# Mutating an antibody Fv against a RidA family protein

The starting design is an antibody Fv modelled on a RidA family protein from Pseudomonadota, with VH lying against helices and VL reaching an adjoining loop. All structures and binding changes described here are computational predictions, not laboratory measurements.

Target: MKREALRVEPISSAEVPIERQSELVMEQMKLCLETAGASLDSVMKCNVYCTSTKHFAAFNAVYARYFPNYPPARIFVCTPEWFGPFDVEIDCIAMM

Starting design: VH: EVQLQQSGPELEKPGASVKISCKASGYTFTDDFMNWVKQSNGKSLEWIGNIYTNTGFISYNQKFKGRATLTVDKSSSTAYMQLKSLTSEDSAVYYCAREKDIGSPPFYWGQGTTLTVSS VL: DIQMTQSPASLSASVGETVTITCRASKNIEKFVAWYQQKQGKSPQLLVYNAKKLYEGVPSRFSGSGSGTQFSLKINSLQPEDFGSYYCQHLYSTSWTFGGGTKLEIK

Folding the sequences together gives this model.
């Protein structure tokens, strides 16, 4: 089995509610996995990056819907500054 | 130019099921959320749910979960909303609605499909 | 679920008047409110999003304001084409809710 790292950048601006931004990054991650012949079930770890800790509850409400059974290991990290108009970003490691 | 063409009026009996279609044209169907909205008595608007047209991921209003089913057919650029176990309270106009830009409110709306449920 | 309480339910006004329609959210929804106009027999049309942003092509006599839990749509100098129904909507969370609507009629 081969592990692959996958990075997804959001395509929405910070003018968009954090739950919608979260849906978009999760859908883009799902799309990337599927294009590579994998699925969300093969995800081993997610690294989640946000602009503020205030986004955690909203992000987590969305995230939990994509991993209803056995969620992968997760790190949630906040950075007060980054370039770009988005508030959330995710990468993952998955088995291919 | 973006167009959403919905299927025609439906007349049904209580307990039946109905499937309403929404055919999209003038844009890339697979990169956005398709929303469904119910309008009762020409007034009340209720969000039924949405579906991400690329992956088929669905969010439902809890009120409709278990009775409504959202699907898409990518090859025909068509979204569907099925509603089962109909009652007279399901008599309404149903809209499909799509965002203009990712993450914005619904801007493009179908013409609506009238559903009448009567015994 | 987040409730959107819209008032008034109906409103009569004359051409040239200024009117204000309000929505109260049951919790802090930041700026994530949209406003729609619906003409009789037509689908809703987006007017304002993110509380204050006028959608492209909407006349500047429309303006939105507010944040948190209190929001308003103001229509300056009413025109004949402005009569119809108006709805607010939150987009703060995945499960969207609309206000009950305001019917704007000519006096």
């Amino acid at each position: 089995m081969k592990r692959e790292a996958l990075r997804v950048e959001p395509i929405s601006s910070a003018e968009v509610p954090i739950e919608r931004q979260s849906e978009l990054v999760m859908e883009q991650m799902k799309l990337c996995l599927e294009t590579a012949g994998a699925s969300l079930d093969s995800v081993m770890k997610c690294n989640v990056y946000c602009t503020s800790t205030k986004h955690f509850a909203a992000f987590n409400a969305v995230y939990a819907r994509y991993f209803p059974n056995y969620p992968p290991a997760r790190i949630f990290v906040c950075t007060p500054e980054w370039f770009g108009p988005f508030d959330v970003e995710i990468d993952c490691i998955a088995m291919m | 130019e973006v167009q959403l063409q919905q299927s025609g009026p439906e007349l049904e009996k209580p307990g039946a099921s109905v499937k309403i279609s929404c055919k999209a044209s003038g844009y890339t169907f697979t990169d956005d959320f398709m929303n469904w909205v119910k309008q009762s008595n020409g007034k009340s608007l209720e969000w039924i749910g949405n579906i991400y047209t690329n992956t088929g991921f669905i969010s439902y209003n809890q009120k409709f979960k278990g009775r409504a089913t959202l699907t898409v057919d990518k090859s025909s650029s068509t979204a569907y909303m099925q509603l089962k176990s109909l009652t007279s309270e399901d008599s309404a106009v149903y809209y499909c609605a799509r965002e203009k830009d990712i993450g914005s409110p619904p801007f493009y709306w179908g013409q609506g499909t009238t559903l009448t449920v009567s015994s | 679920d987040i409730q959107m309480t819209q008032s008034p339910a109906s409103l009569s006004a004359s051409v040239g008047e200024t009117v204000t329609i309000t929505c109260r959210a049951s919790k802090n929804i930041e700026k994530f409110v949209a406003w729609y106009q619906q003409k009789q027999g037509k689908s809703p049309q987006l007017l304002v999003y993110n509380a204050k942003k006028l959608y492209e092509g909407v006349p500047s006599r429309f303006s939105g304001s507010g944040s948190g839990t209190q929001f308003s749509l103001k229509i300056n100098s009413l025109q004949p084409e402005d009569f119809g129904s108006y709805y607010c909507q939150h987009l703060y969370s995945t499960s969207w809710t609309f206000g009950g609507g305001t019917k704007l009629e000519i006096k």

Numbering is sequential along each chain. Binder residues are marked VH or VL, and unmarked residues belong to the target.

CDR-H2 covers target E27, K30, L31, R65 and Y66. In CDR-H3, VH E99 forms a salt bridge with R20 and VH I102 rests on L24. VL F32 lies against the loop residues E15, V16 and P17, while VL K31 and VL K53 pair with E15. VL T94 hydrogen-bonds to E19, E23 and R65. Each step mutates the current lead, initially this design, and is compared with it.

## Step 1. VH G103E/VL F32M

VH G103E/VL F32M is predicted to impair binding. Beforehand, VH G103 in CDR-H3 grazes target V16, P17 and R20, and VL F32 in CDR-L1 covers E15, V16 and P17. The variant cannot be placed reliably. Glutamate may crowd the loop, or flexible methionine may fit it less well than a flat ring. The starting design remains the lead.

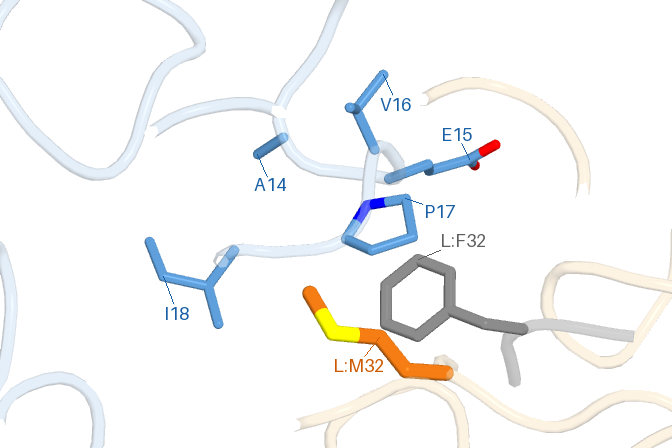
VL F32M beside target A14 to I18, with the old side chain gray, the new one orange and target residues blue. These views use one predicted model apiece and draw its polar contacts as dashes; the text counts only contacts that most of the models share.

## Step 2. VL S93D

With VL S93D, the modelled interface deteriorates. The CDR-L3 serine only brushes target E19, and the aspartate variant has no dependable pose. Placing an acid near E19 could be unfavorable in this background, although no new contacts are available to confirm it. The mutation is dropped.

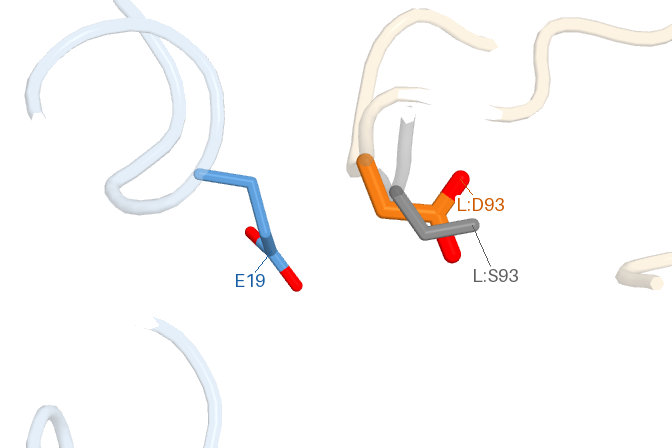
VL S93D next to target E19.

## Step 3. VH Y52A

VH Y52A is expected to enhance affinity. Alanine at this CDR-H2 position still packs against target E27, as tyrosine did. VH F33 gains contact with E27 while VH F57 loses it, and VH T55 adds a backbone hydrogen bond with K30 and packing on L31. Removing the bulky ring probably lets its neighbors settle against the helix. This variant becomes the current lead.

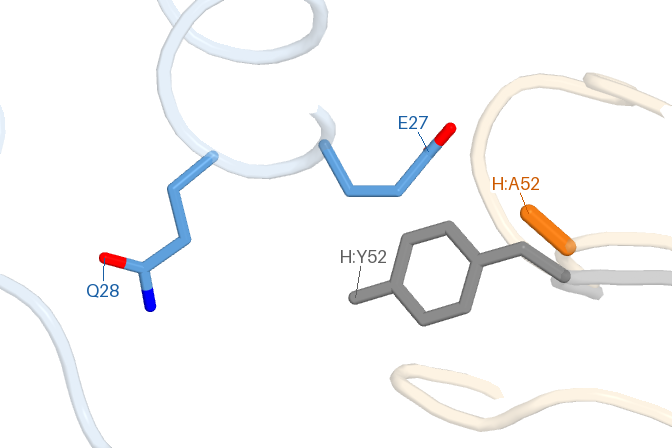
VH Y52A with target E27 and Q28.

## Step 4. VH F57L/E99R/G103D

The modelled interface deteriorates sharply with VH F57L/E99R/G103D. In the lead, VH F57 lies on target R65 and Y66, VH E99 pairs with R20, and VH G103 skims V16, P17 and R20. No credible pose remains. Arginine facing R20 would turn attraction into repulsion, but the other mutations may also contribute. None is kept.

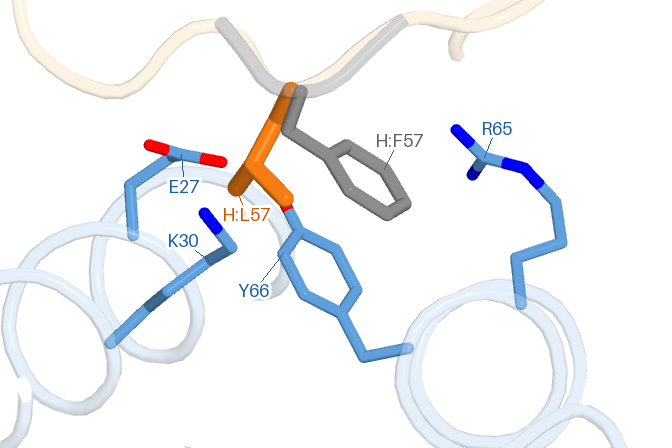
VH F57L, overlaid on the earlier design's pose, with target E27, K30, R65 and Y66.

## Step 5. VH D31P/F57T

VH D31P/F57T is predicted to improve binding. Position VH 31, in CDR-H1, has no persistent target contact before or after. VH T57 gives up the phenylalanine's packing on R65, keeps Y66, and forms hydrogen bonds with E27 and K30. The VH T55 backbone bond with K30 and the VH S59 bond to R65 disappear.

A small hydroxyl side chain plausibly suits this charged patch, though proline could also help by stiffening its loop. Both mutations are carried forward.

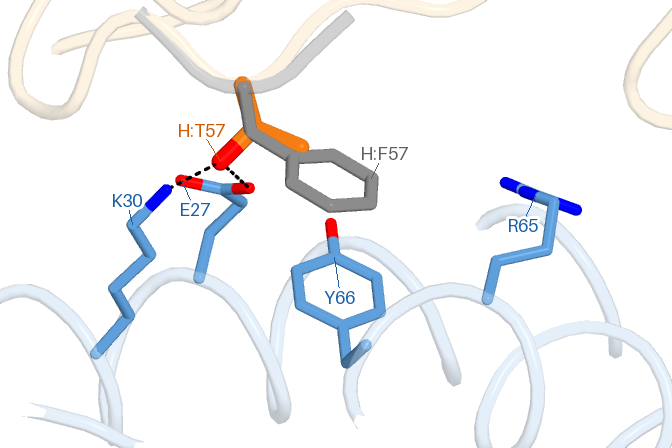
VH F57T among target E27, K30, R65 and Y66.

## Step 6. VH P31L/VL Y92D/S93D

A large loss of affinity is expected for VH P31L/VL Y92D/S93D. The leucine gains packing on target E27 and Q28. In CDR-L3, VL D92 loses the tyrosine's faint contact with P17 but still brushes E19, VL D93 moves closer to E19 than serine did, and VL T94 loses its backbone hydrogen bond with E19. Adjacent acids beside a glutamate may outweigh the added packing. The lead is unchanged.

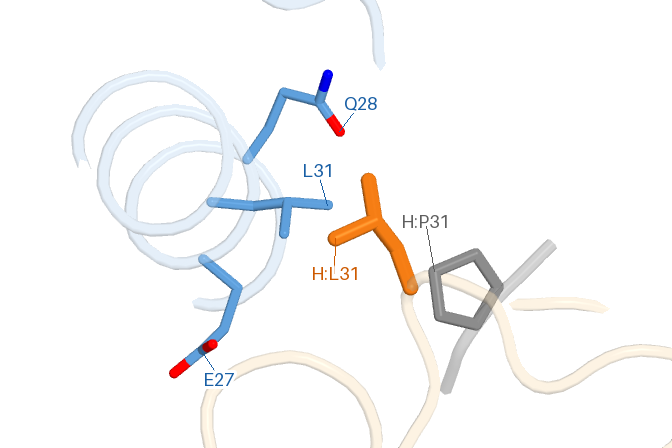
VH P31L with target E27, Q28 and L31.

## Step 7. VH N54K/D101E/VL S93D

The modelled interface improves with VH N54K/D101E/VL S93D. VH K54 in CDR-H2 keeps the asparagine's packing on target L31. VH E101 in CDR-H3 just reaches I11 and S12, whereas the aspartate had no stable contact. VL D93 presses against E19 despite their like charges. Elsewhere, VH T30 gains packing on I11 and VH P31 on E27 and Q28, while VL T94 leaves R65.

The broader CDR-H1 contact may explain the gain, which cannot be assigned to one mutation. VL S93D, unfavorable alone in step 2, may simply be tolerated here. All three enter the current lead.

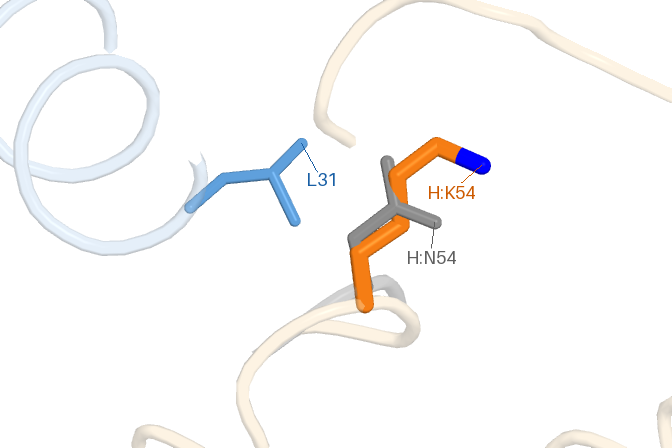
VH N54K against target L31.

## Step 8. VH T55Y/VL T94N

VH T55Y/VL T94N is predicted to impair binding severely. In the lead, VH T55 hydrogen-bonds to target E27 and nestles against K30, L31 and E34, while VL T94 bonds to R20 and E23. The variant has no reliable placement. Tyrosine may be too large to sit against the helix, and asparagine may not reproduce the hydroxyl's bonding geometry. Both threonines stay.

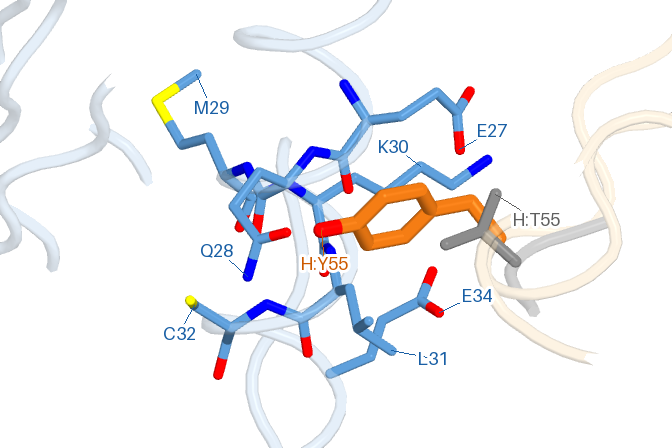
VH T55Y, superposed on the earlier design's pose, with target E27 to C32 and E34.

## Step 9. VH S59G/VL K53R/Y92S

For VH S59G/VL K53R/Y92S, expected affinity falls. Glycine loses the serine's marginal contact with target R65, and VL R53 in CDR-L2 preserves the salt bridge to E15. VL S92 still grazes P17 and E19 but no longer R20. VL T94 gains packing on E19 and loses its hydrogen bond to E23, and VH T30 leaves I11. These indirect losses may account for the decline. The variant is set aside.

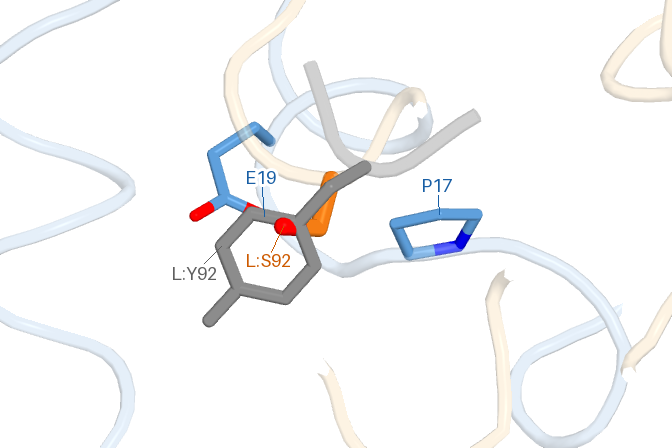
VL Y92S near target P17 and E19.

## Step 10. VL F32T/N50G

VL F32T/N50G makes the modelled interface deteriorate markedly. Threonine retains only P17 of the target loop residues that phenylalanine covered. In CDR-L2, glycine forfeits the asparagine's hydrogen bond to the E15 backbone and scarcely reaches that residue. The VL K31 salt bridge to E15 and VH T30 packing on I11 also go. The smaller residues appear to leave the loop poorly held, and neither is adopted.

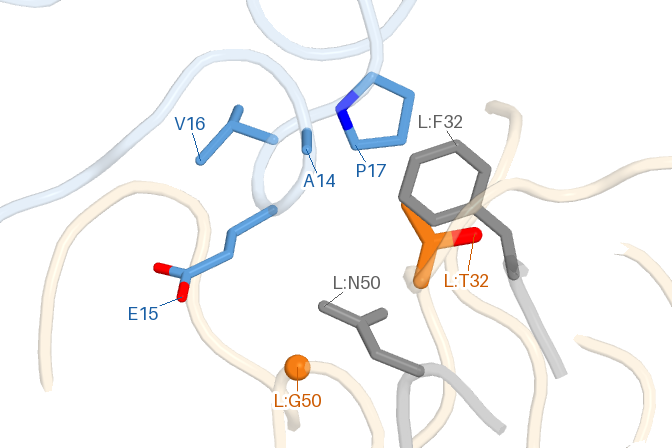
VL F32T/N50G beside target A14 to P17.

## Step 11. VH G103S/VL D93F

Predicted binding is strongly impaired by VH G103S/VL D93F. The lead has VH G103 just touching target V16 and R20, and VL D93 against E19. Although the like-charge pairing is removed, no trustworthy pose results. Phenylalanine may be too bulky there, or CDR-H3 may need glycine's compactness and backbone freedom. The lead stands.

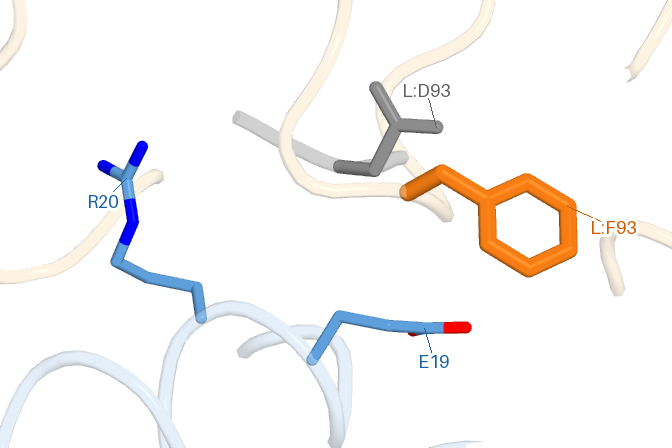
VL D93F with target E19 and R20.

## Step 12. VH T57L/E101R/VL F32Y

VH T57L/E101R/VL F32Y is expected to reduce affinity greatly, and its position on the target is uncertain. Leucine cannot make the VH T57 hydrogen bonds to target E27 and K30. Arginine reverses a charge lying lightly against I11 and S12, and tyrosine adds a hydroxyl to the ring covering E15, V16 and P17. Any of these could be responsible, and all are discarded.

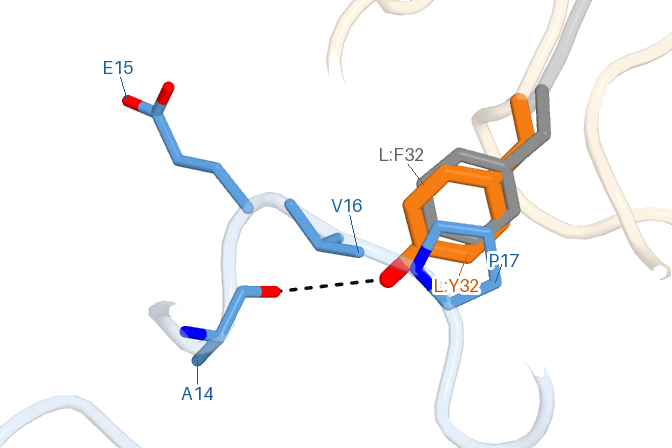
VL F32Y alongside target A14 to P17.

## Step 13. VH S59N

The modelled interface is essentially unchanged by VH S59N. Asparagine, like serine, makes only glancing contact with target R65, suggesting that this CDR-H2 position is now peripheral and accepts either small polar residue. The current lead keeps serine.

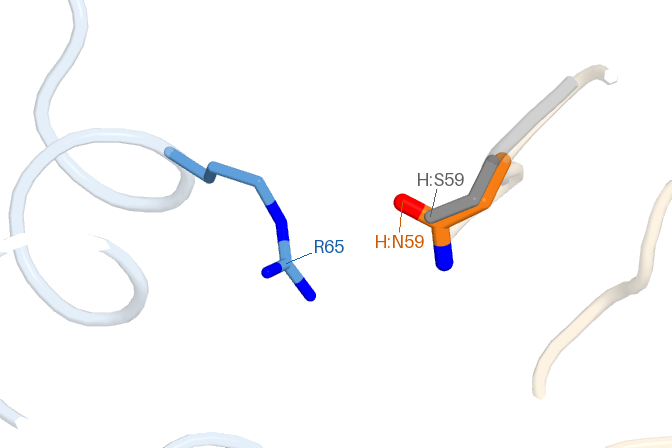
VH S59N near target R65.

## Step 14. VL F32Q

VL F32Q is predicted to impair binding substantially. Phenylalanine spans target E15, V16 and P17, whereas the glutamine variant lacks a convincing pose. This single mutation isolates the position: a flexible polar side chain apparently cannot replace a flat, nonpolar ring against valine and proline. Phenylalanine is retained.

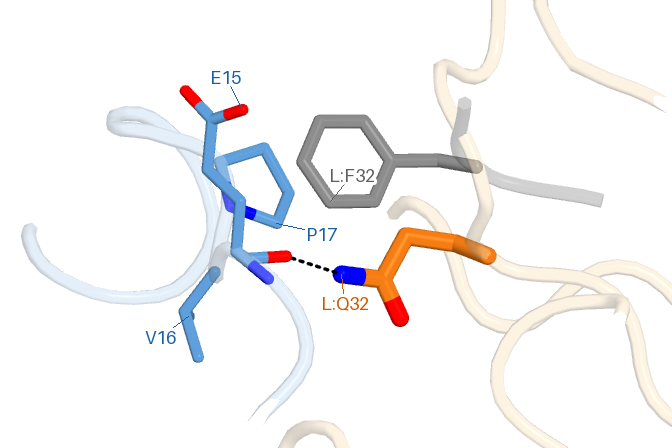
VL F32Q with target E15, V16 and P17.

## Step 15. VH T57Y/G103R/VL N50Q

With VH T57Y/G103R/VL N50Q, the modelled interface deteriorates steeply. In the lead, VH T57 bonds to target E27 and K30 and touches Y66, VH G103 lies near V16 and R20, and VL N50 bonds to the E15 backbone. The variant cannot be positioned with confidence. Every replacement is larger, and arginine would add positive charge near R20, so crowding and repulsion are both plausible. The lead is not replaced.

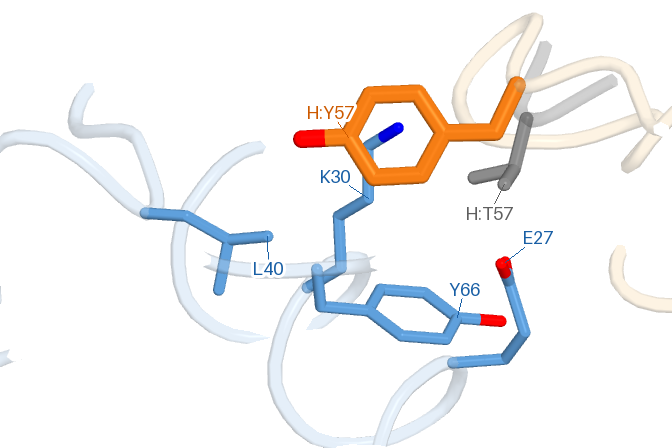
VH T57Y, placed on the earlier design's pose, with target E27, K30, L40 and Y66.

## The resulting design

The best design comes from step 7 and carries VH D31P/Y52A/N54K/F57T/D101E and VL S93D. Its predicted binding is much better than that of the start, although the modelled interface is only moderately confident.

Final design: VH: EVQLQQSGPELEKPGASVKISCKASGYTFTPDFMNWVKQSNGKSLEWIGNIATKTGTISYNQKFKGRATLTVDKSSSTAYMQLKSLTSEDSAVYYCAREKEIGSPPFYWGQGTTLTVSS VL: DIQMTQSPASLSASVGETVTITCRASKNIEKFVAWYQQKQGKSPQLLVYNAKKLYEGVPSRFSGSGSGTQFSLKINSLQPEDFGSYYCQHLYDTSWTFGGGTKLEIK

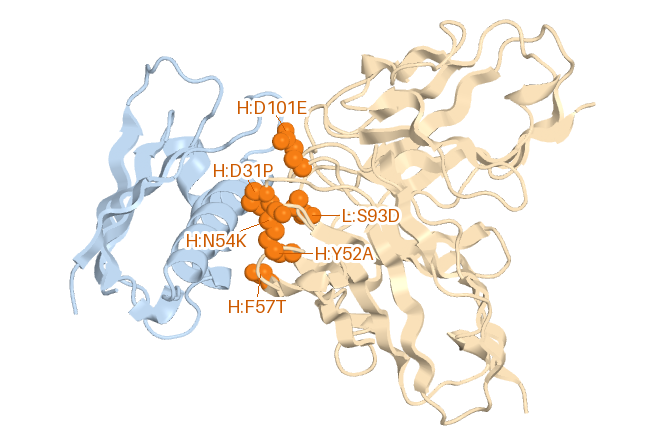
The whole final complex, with the target pale blue, the binder pale orange and side chains that differ from the start as orange spheres.

## What the predictions favor

Along the target helix bearing E27, K30 and L31, the predictions favor compact side chains. Alanine at VH 52 is the only gain isolated to one mutation. Threonines at VH 55 and VH 57 combine hydrogen bonding with close packing, supported by VH P31, F33, K54 and I102. Target R20 is met by an acid at VH 99 and, together with E23, by the hydroxyl of VL T94.

On the target loop, the predictions favor phenylalanine at VL 32 against V16 and P17, positive charges at VL 31 and VL 53 for E15, and asparagine at VL 50 for its backbone.

The changes to avoid are replacing VL F32, enlarging VH T55 or VH T57, reversing the charge of VH E99 and adding a side chain at VH G103, although only the first is tested alone. Acids in CDR-L3 also warrant caution: VL D93 survives in the best design, but the predictions give no sign that it helps by itself beside target E19.